A nanobody against a bacterial TIR domain: substitutions at a tryptophan-centred interface

The surface covered by this binder lies on a TIR domain-containing protein from bacteria. It joins the side of a helix to neighbouring loops, and it offers greasy side chains, an exposed tryptophan and stretches of open backbone. TIR domains are widespread signalling modules, found in animals and plants as well as in bacteria. The binder is a nanobody, a single antibody domain that reaches its target mainly through three loops, CDR1, CDR2 and CDR3. Every structure and every outcome described here was computed by a prediction model, and none was measured in a laboratory.

Target sequence: MIPQEAFLSHSSKNREFVSHLANELRRHGVPVWYSETNILGAQQWHDEIGKALRRCDWFIIVLSPDAVDSMWVKRELIFTLQDQRFEDKILPILYQPCEYTKLSWVLPSFQIINFNDNFEEGCRDLLRVFGLGYIYI
Starting nanobody sequence: QVQLQESGGGLVQAGGSLRLSCAASGTTETPSVMGWYRQAPGKERELVAGINKKMKPFYADSVKSRFTISRDNAKNTVYLQMNSLKPEDTAVYYCAAHRLGSEDLNYWGQGTQVTVSS

Residues are numbered sequentially along each chain, not by an antibody scheme. In the starting model, the target's W105 was met by the binder's V33 in CDR1, Y37 and L47 in the framework, F58 in CDR2, and A96 and H98 in CDR3, while N106 hydrogen-bonded to it. V33 and H98 also touched the target's V106, and F58 also covered P108 and S109. Beside F58, the side chains of N52 and K56 hydrogen-bonded to the target's backbone, N52 at S109 and K56 at P108 and F110. The rest of CDR3 lay along the target's helix: L100 packed against L81, L105 against I78, L81 and Q82, and the backbones of G101 and E103 hydrogen-bonded to L81 and Q82 respectively. Each variant below was compared with the incumbent, the best design up to that point.

G35I + R99I: predicted to be a far worse binder, so the starting design remained the incumbent. G35, in CDR1, had only grazed the target's W105, and R99, in CDR3, had held no lasting contact. With both replaced by isoleucine, the model no longer settled on a reliable placement for the complex. Isoleucine is much larger than glycine and may have crowded the space beside the tryptophan, but the two substitutions were not separated.

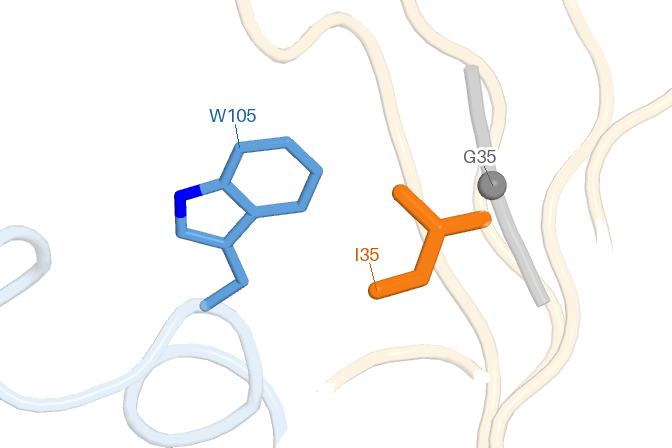
Close-up of G35I, with the old side chain gray, the new one orange and the target's W105 blue. Only one of the repeated predictions is pictured each time, with dashes for its possible hydrogen bonds; the text counts only contacts that most of the models share.

On P31F + M34L, both in CDR1, the prediction was that binding goes up, and this variant became the incumbent. F31, like P31 before it, had no lasting contact with the target, and L34 grazed W105 much as M34 had. The one recorded gain was elsewhere, a hydrogen bond between the backbones of the binder's S102 and the target's Q82. The contacts do not show how the CDR1 changes produced the improvement, and the credit belongs to the pair.

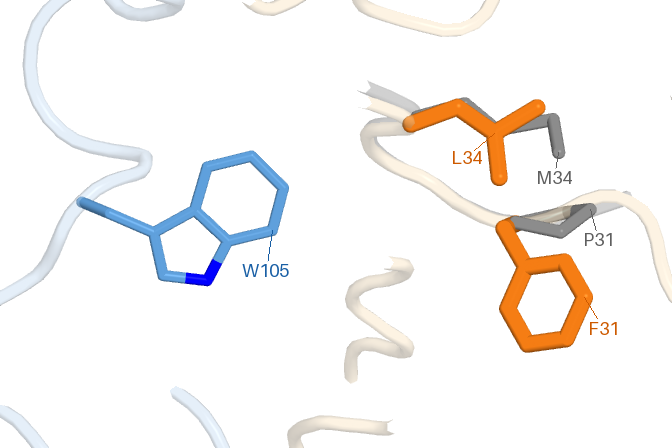
Close-up of P31F and M34L, with the old side chains gray, the new ones orange and the target's W105 blue.

The predicted interface of E103P against the target was likely equal to that of the incumbent, which was kept. E103 sits in CDR3 and hydrogen-bonded to the target's Q82 through its backbone. P103 made the same kind of bond. Because the contact did not depend on the acidic side chain, losing that side chain probably cost little.

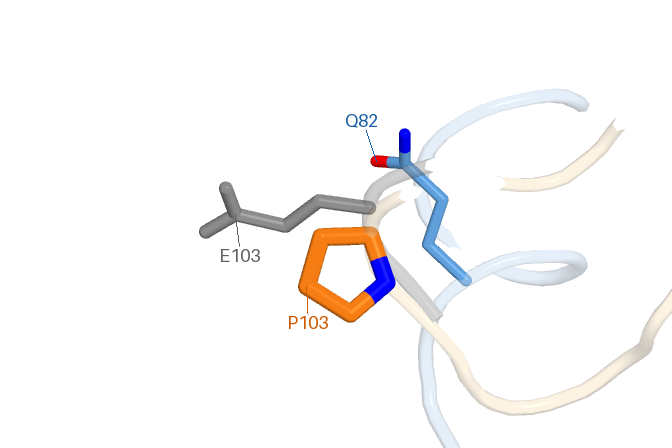
Close-up of E103P, with the old side chain gray, the new one orange and the target's Q82 blue.

The L34M + F58V variant, modelled in complex with the target, was seemingly a much weaker binder, and the incumbent stood. L34M restored the starting residue in CDR1, while F58V replaced the CDR2 phenylalanine that packed on the target's W105, P108 and S109. No dependable placement survived. Valine is smaller than phenylalanine and has no ring, so it probably covered this patch poorly, although this variant alone could not assign the blame.

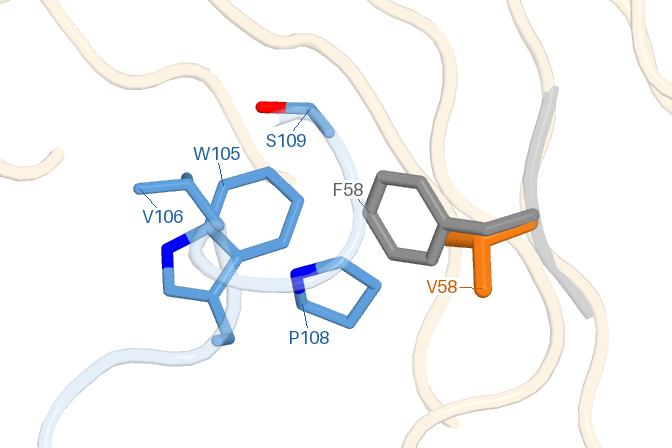
Close-up of F58V laid onto the earlier design's pose, with the old side chain gray, the new one orange and the target's W105, V106, P108 and S109 blue.

F58Y: predicted to make no real change in binding, and the incumbent was retained. Y58 still packed on the target's P108 and S109, but it met W105 through a hydrogen bond to that residue's backbone instead of by packing. Tyrosine keeps the aromatic ring and adds a polar hydroxyl, which likely let one kind of contact stand in for the other.

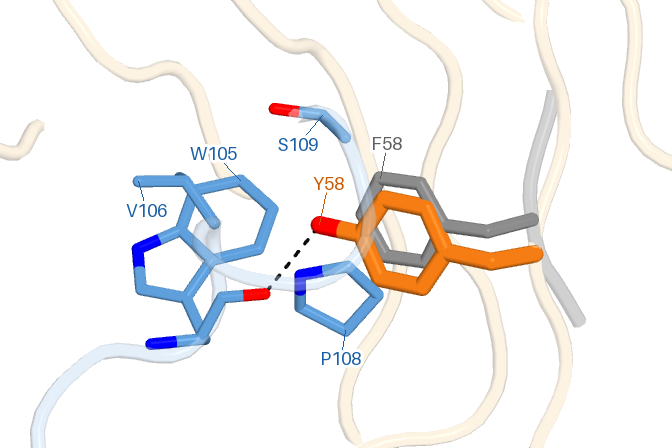
Close-up of F58Y, with the old side chain gray, the new one orange and the target's W105, V106, P108 and S109 blue.

On A97I, the prediction was that binding goes down, and the incumbent was unchanged. A97 is in CDR3, where it only grazed the target's W105, and I97 did the same. The recorded contacts therefore do not explain the loss. The larger side chain may have fitted less easily, but nothing in the interface confirms it.

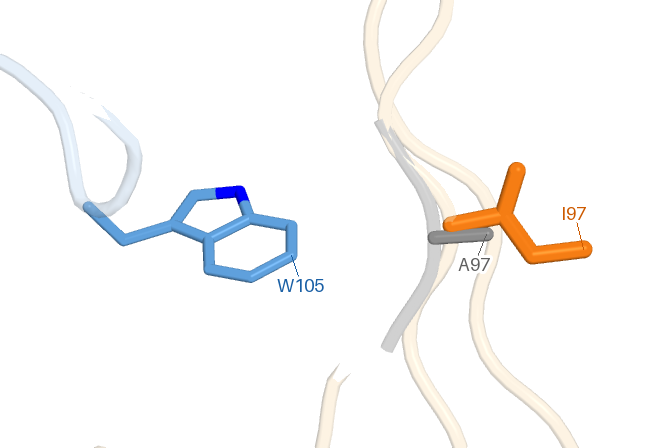
Close-up of A97I, with the old side chain gray, the new one orange and the target's W105 blue.

The predicted interface of H98F against the target was likely better than that of the incumbent, and H98F was carried forward as the new one. H98, in CDR3, had packed on the target's W105 and V106. F98 kept both contacts and added L81, while the backbone of G101 gained a hydrogen bond to Q84. Phenylalanine is more hydrophobic than histidine, which probably suited this greasy patch better. As the only substitution made, H98F can take the credit.

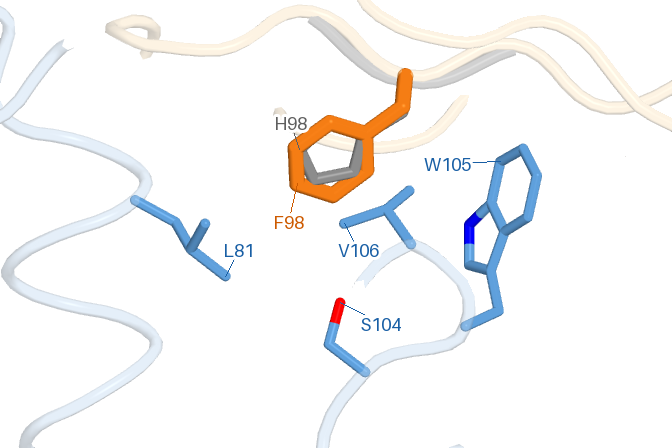
Close-up of H98F, with the old side chain gray, the new one orange and the target's L81, S104, W105 and V106 blue.

The G35L + G101N variant, modelled in complex with the target, was seemingly a far weaker binder, and the incumbent stayed in place. G35 grazed the target's W105, while G101, in CDR3, joined its backbone to L81 and Q84. With both glycines replaced, the predicted placement became unreliable. Added bulk at two tight points of contact is a plausible cause, though the variant does not show which position mattered more.

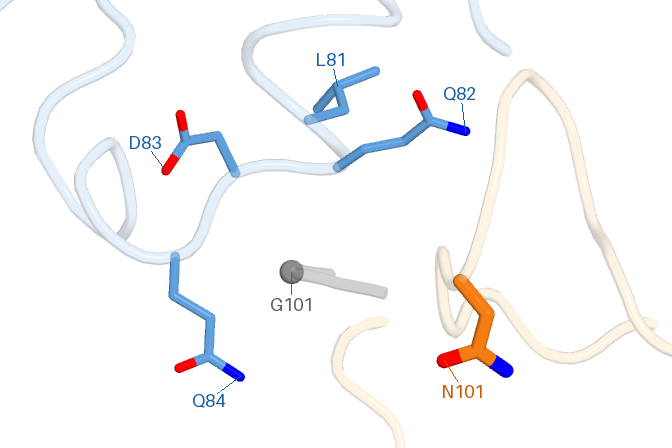
Close-up of G101N laid onto the earlier design's pose, with the old side chain gray, the new one orange and the target's L81, Q82, D83 and Q84 blue.

F58M: predicted to be a far worse binder, leaving the incumbent as it was. M58 still packed on the target's W105, P108 and S109, yet K56 lost its hydrogen bond to the backbone of P108, and G101 lost its bond to Q84. Methionine is greasy and fairly large but not aromatic, so the missing ring is the likeliest reason. That reading also fits the poor result with valine and the neutral one with tyrosine.

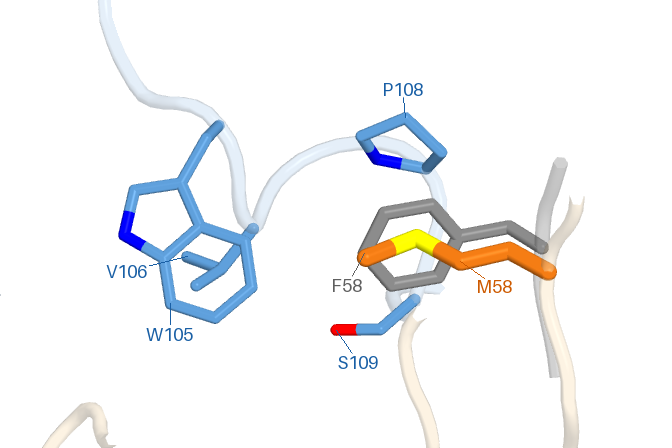
Close-up of F58M, with the old side chain gray, the new one orange and the target's W105, V106, P108 and S109 blue.

On T28D, the prediction was that binding stays put, and the incumbent was kept. T28 is in CDR1 and had no lasting contact with the target, nor did D28. K56 gained some packing on S109, with no visible benefit. A new negative charge probably mattered little so far from the contacts.

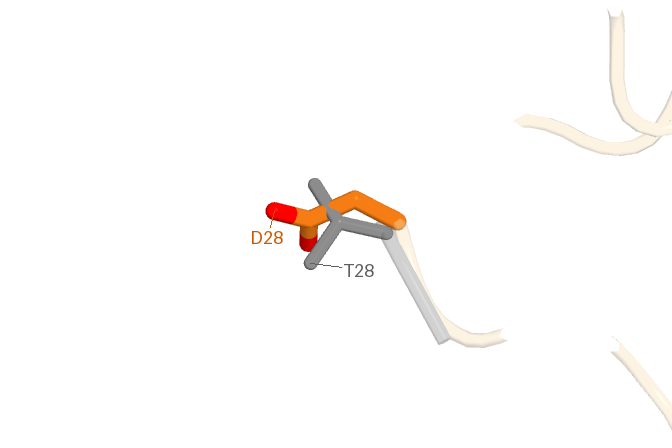
Close-up of T28D, with the old side chain gray and the new one orange; no target residue is close enough to be drawn.

The predicted interface of G50D + L105G against the target was likely far worse than that of the incumbent, which was not replaced. G50, in CDR2, grazed the target's W105, and L105, in CDR3, packed on I78, L81 and Q82. The variant had no trustworthy placement. It put a charge beside the tryptophan and removed a greasy side chain from the helix; either could have done harm, and the two were not tested apart.

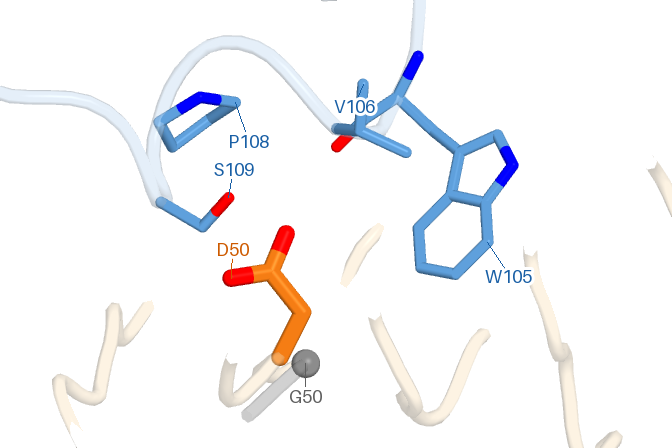
Close-up of G50D, with the old side chain gray, the new one orange and the target's W105, V106, P108 and S109 blue.

The A96M variant, modelled in complex with the target, was seemingly no different as a binder, and the incumbent remained. A96, in CDR3, packed on the target's W105, and so did M96. The bond from G101 to Q84 disappeared without an evident penalty. Both side chains are nonpolar, which probably explains why the tryptophan accepted either.

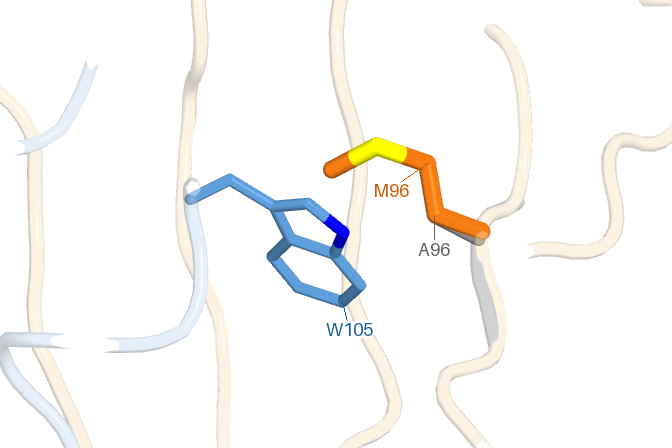
Close-up of A96M, with the old side chain gray, the new one orange and the target's W105 blue.

S102N: predicted to leave binding about the same, so the incumbent was kept. This CDR3 residue met the target's Q82 backbone to backbone, and that bond persisted with asparagine. Since the side chain took no part in the contact, exchanging one small polar group for another likely had little to act on.

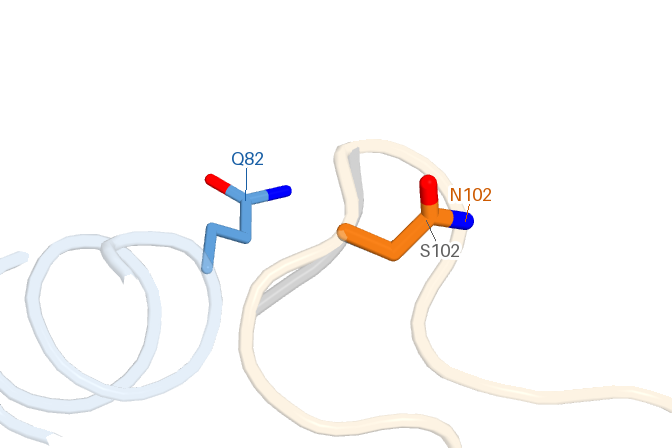
Close-up of S102N, with the old side chain gray, the new one orange and the target's Q82 blue.

On V33I, the prediction was that binding goes down, and the incumbent held. I33, in CDR1, packed on the target's W105 and V106 just as V33 had. The losses were in CDR2, where N52 gave up its hydrogen bond to the backbone of S109 and K56 gave up both of its own, to P108 and F110. The slightly larger side chain may have disturbed the fit enough to cost those bonds.

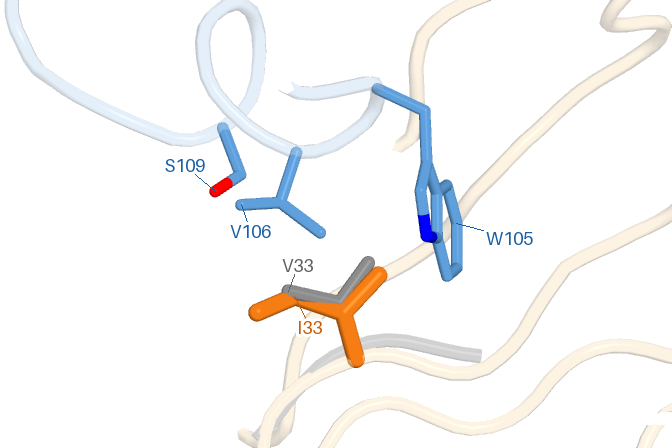
Close-up of V33I, with the old side chain gray, the new one orange and the target's W105, V106 and S109 blue.

The predicted interface of E103R against the target was likely equal to the incumbent's, which was not displaced. R103 kept the backbone hydrogen bond to the target's Q82, even though G101 lost its bond to Q84 and S102 its bond to Q82. Reversing the charge had no clear effect, which again suggests that the side chain at 103 matters little.

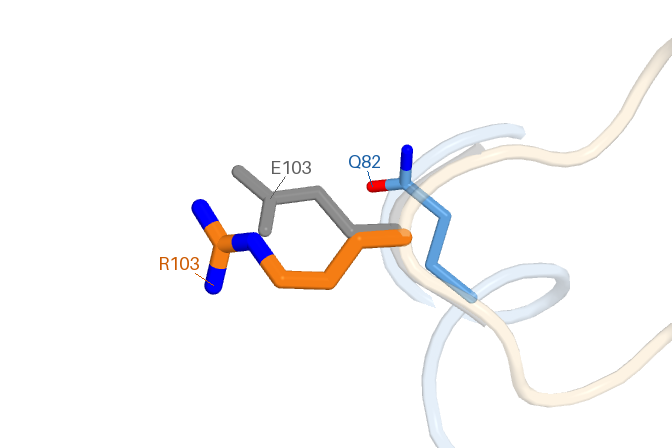
Close-up of E103R, with the old side chain gray, the new one orange and the target's Q82 blue.

The overall best design was therefore the starting nanobody with P31F, M34L and H98F. It was predicted to be far better than the start, with a confidently modelled interface. That model also showed K53 in a salt bridge with the target's E87, and L47 touching T101 as well as W105; no variant tested either contact on its own.

Final nanobody sequence: QVQLQESGGGLVQAGGSLRLSCAASGTTETFSVLGWYRQAPGKERELVAGINKKMKPFYADSVKSRFTISRDNAKNTVYLQMNSLKPEDTAVYYCAAFRLGSEDLNYWGQGTQVTVSS

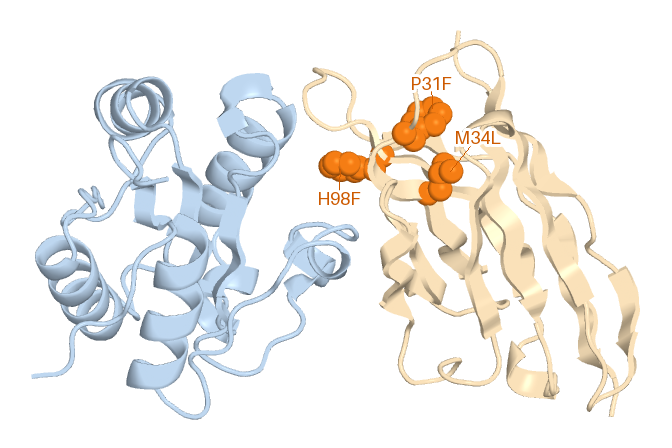
The whole final complex, with the target pale blue, the binder pale orange and the side chains that differ from the start shown as orange spheres.

What the predictions favor is a binder that surrounds the target's W105 with well-fitted, mostly nonpolar side chains. Position 58 needs an aromatic ring: phenylalanine and tyrosine served equally well, methionine did badly, and valine failed in a pair. Position 98 favors phenylalanine over histidine, reaching W105, V106 and L81 together. Position 33 favors valine over the slightly larger isoleucine, and 97 favors alanine over isoleucine, whereas 96 tolerates either alanine or methionine. In CDR1, F31 and L34 helped as a pair, by a route the contacts do not reveal.

Along the helix, a greasy residue at 105 is a sensible choice for I78 and L81, though its removal was tested only together with G50D. Positions 102 and 103 work through their backbones and tolerated the side chains tried there. N52 and K56 are worth keeping for their hydrogen bonds to the loop backbone, since the variant that lost all of them was predicted to be worse, though neither residue was itself replaced. What to avoid is bulk at G35 and G101 and charge at G50, with the caution that each was seen only in a combination.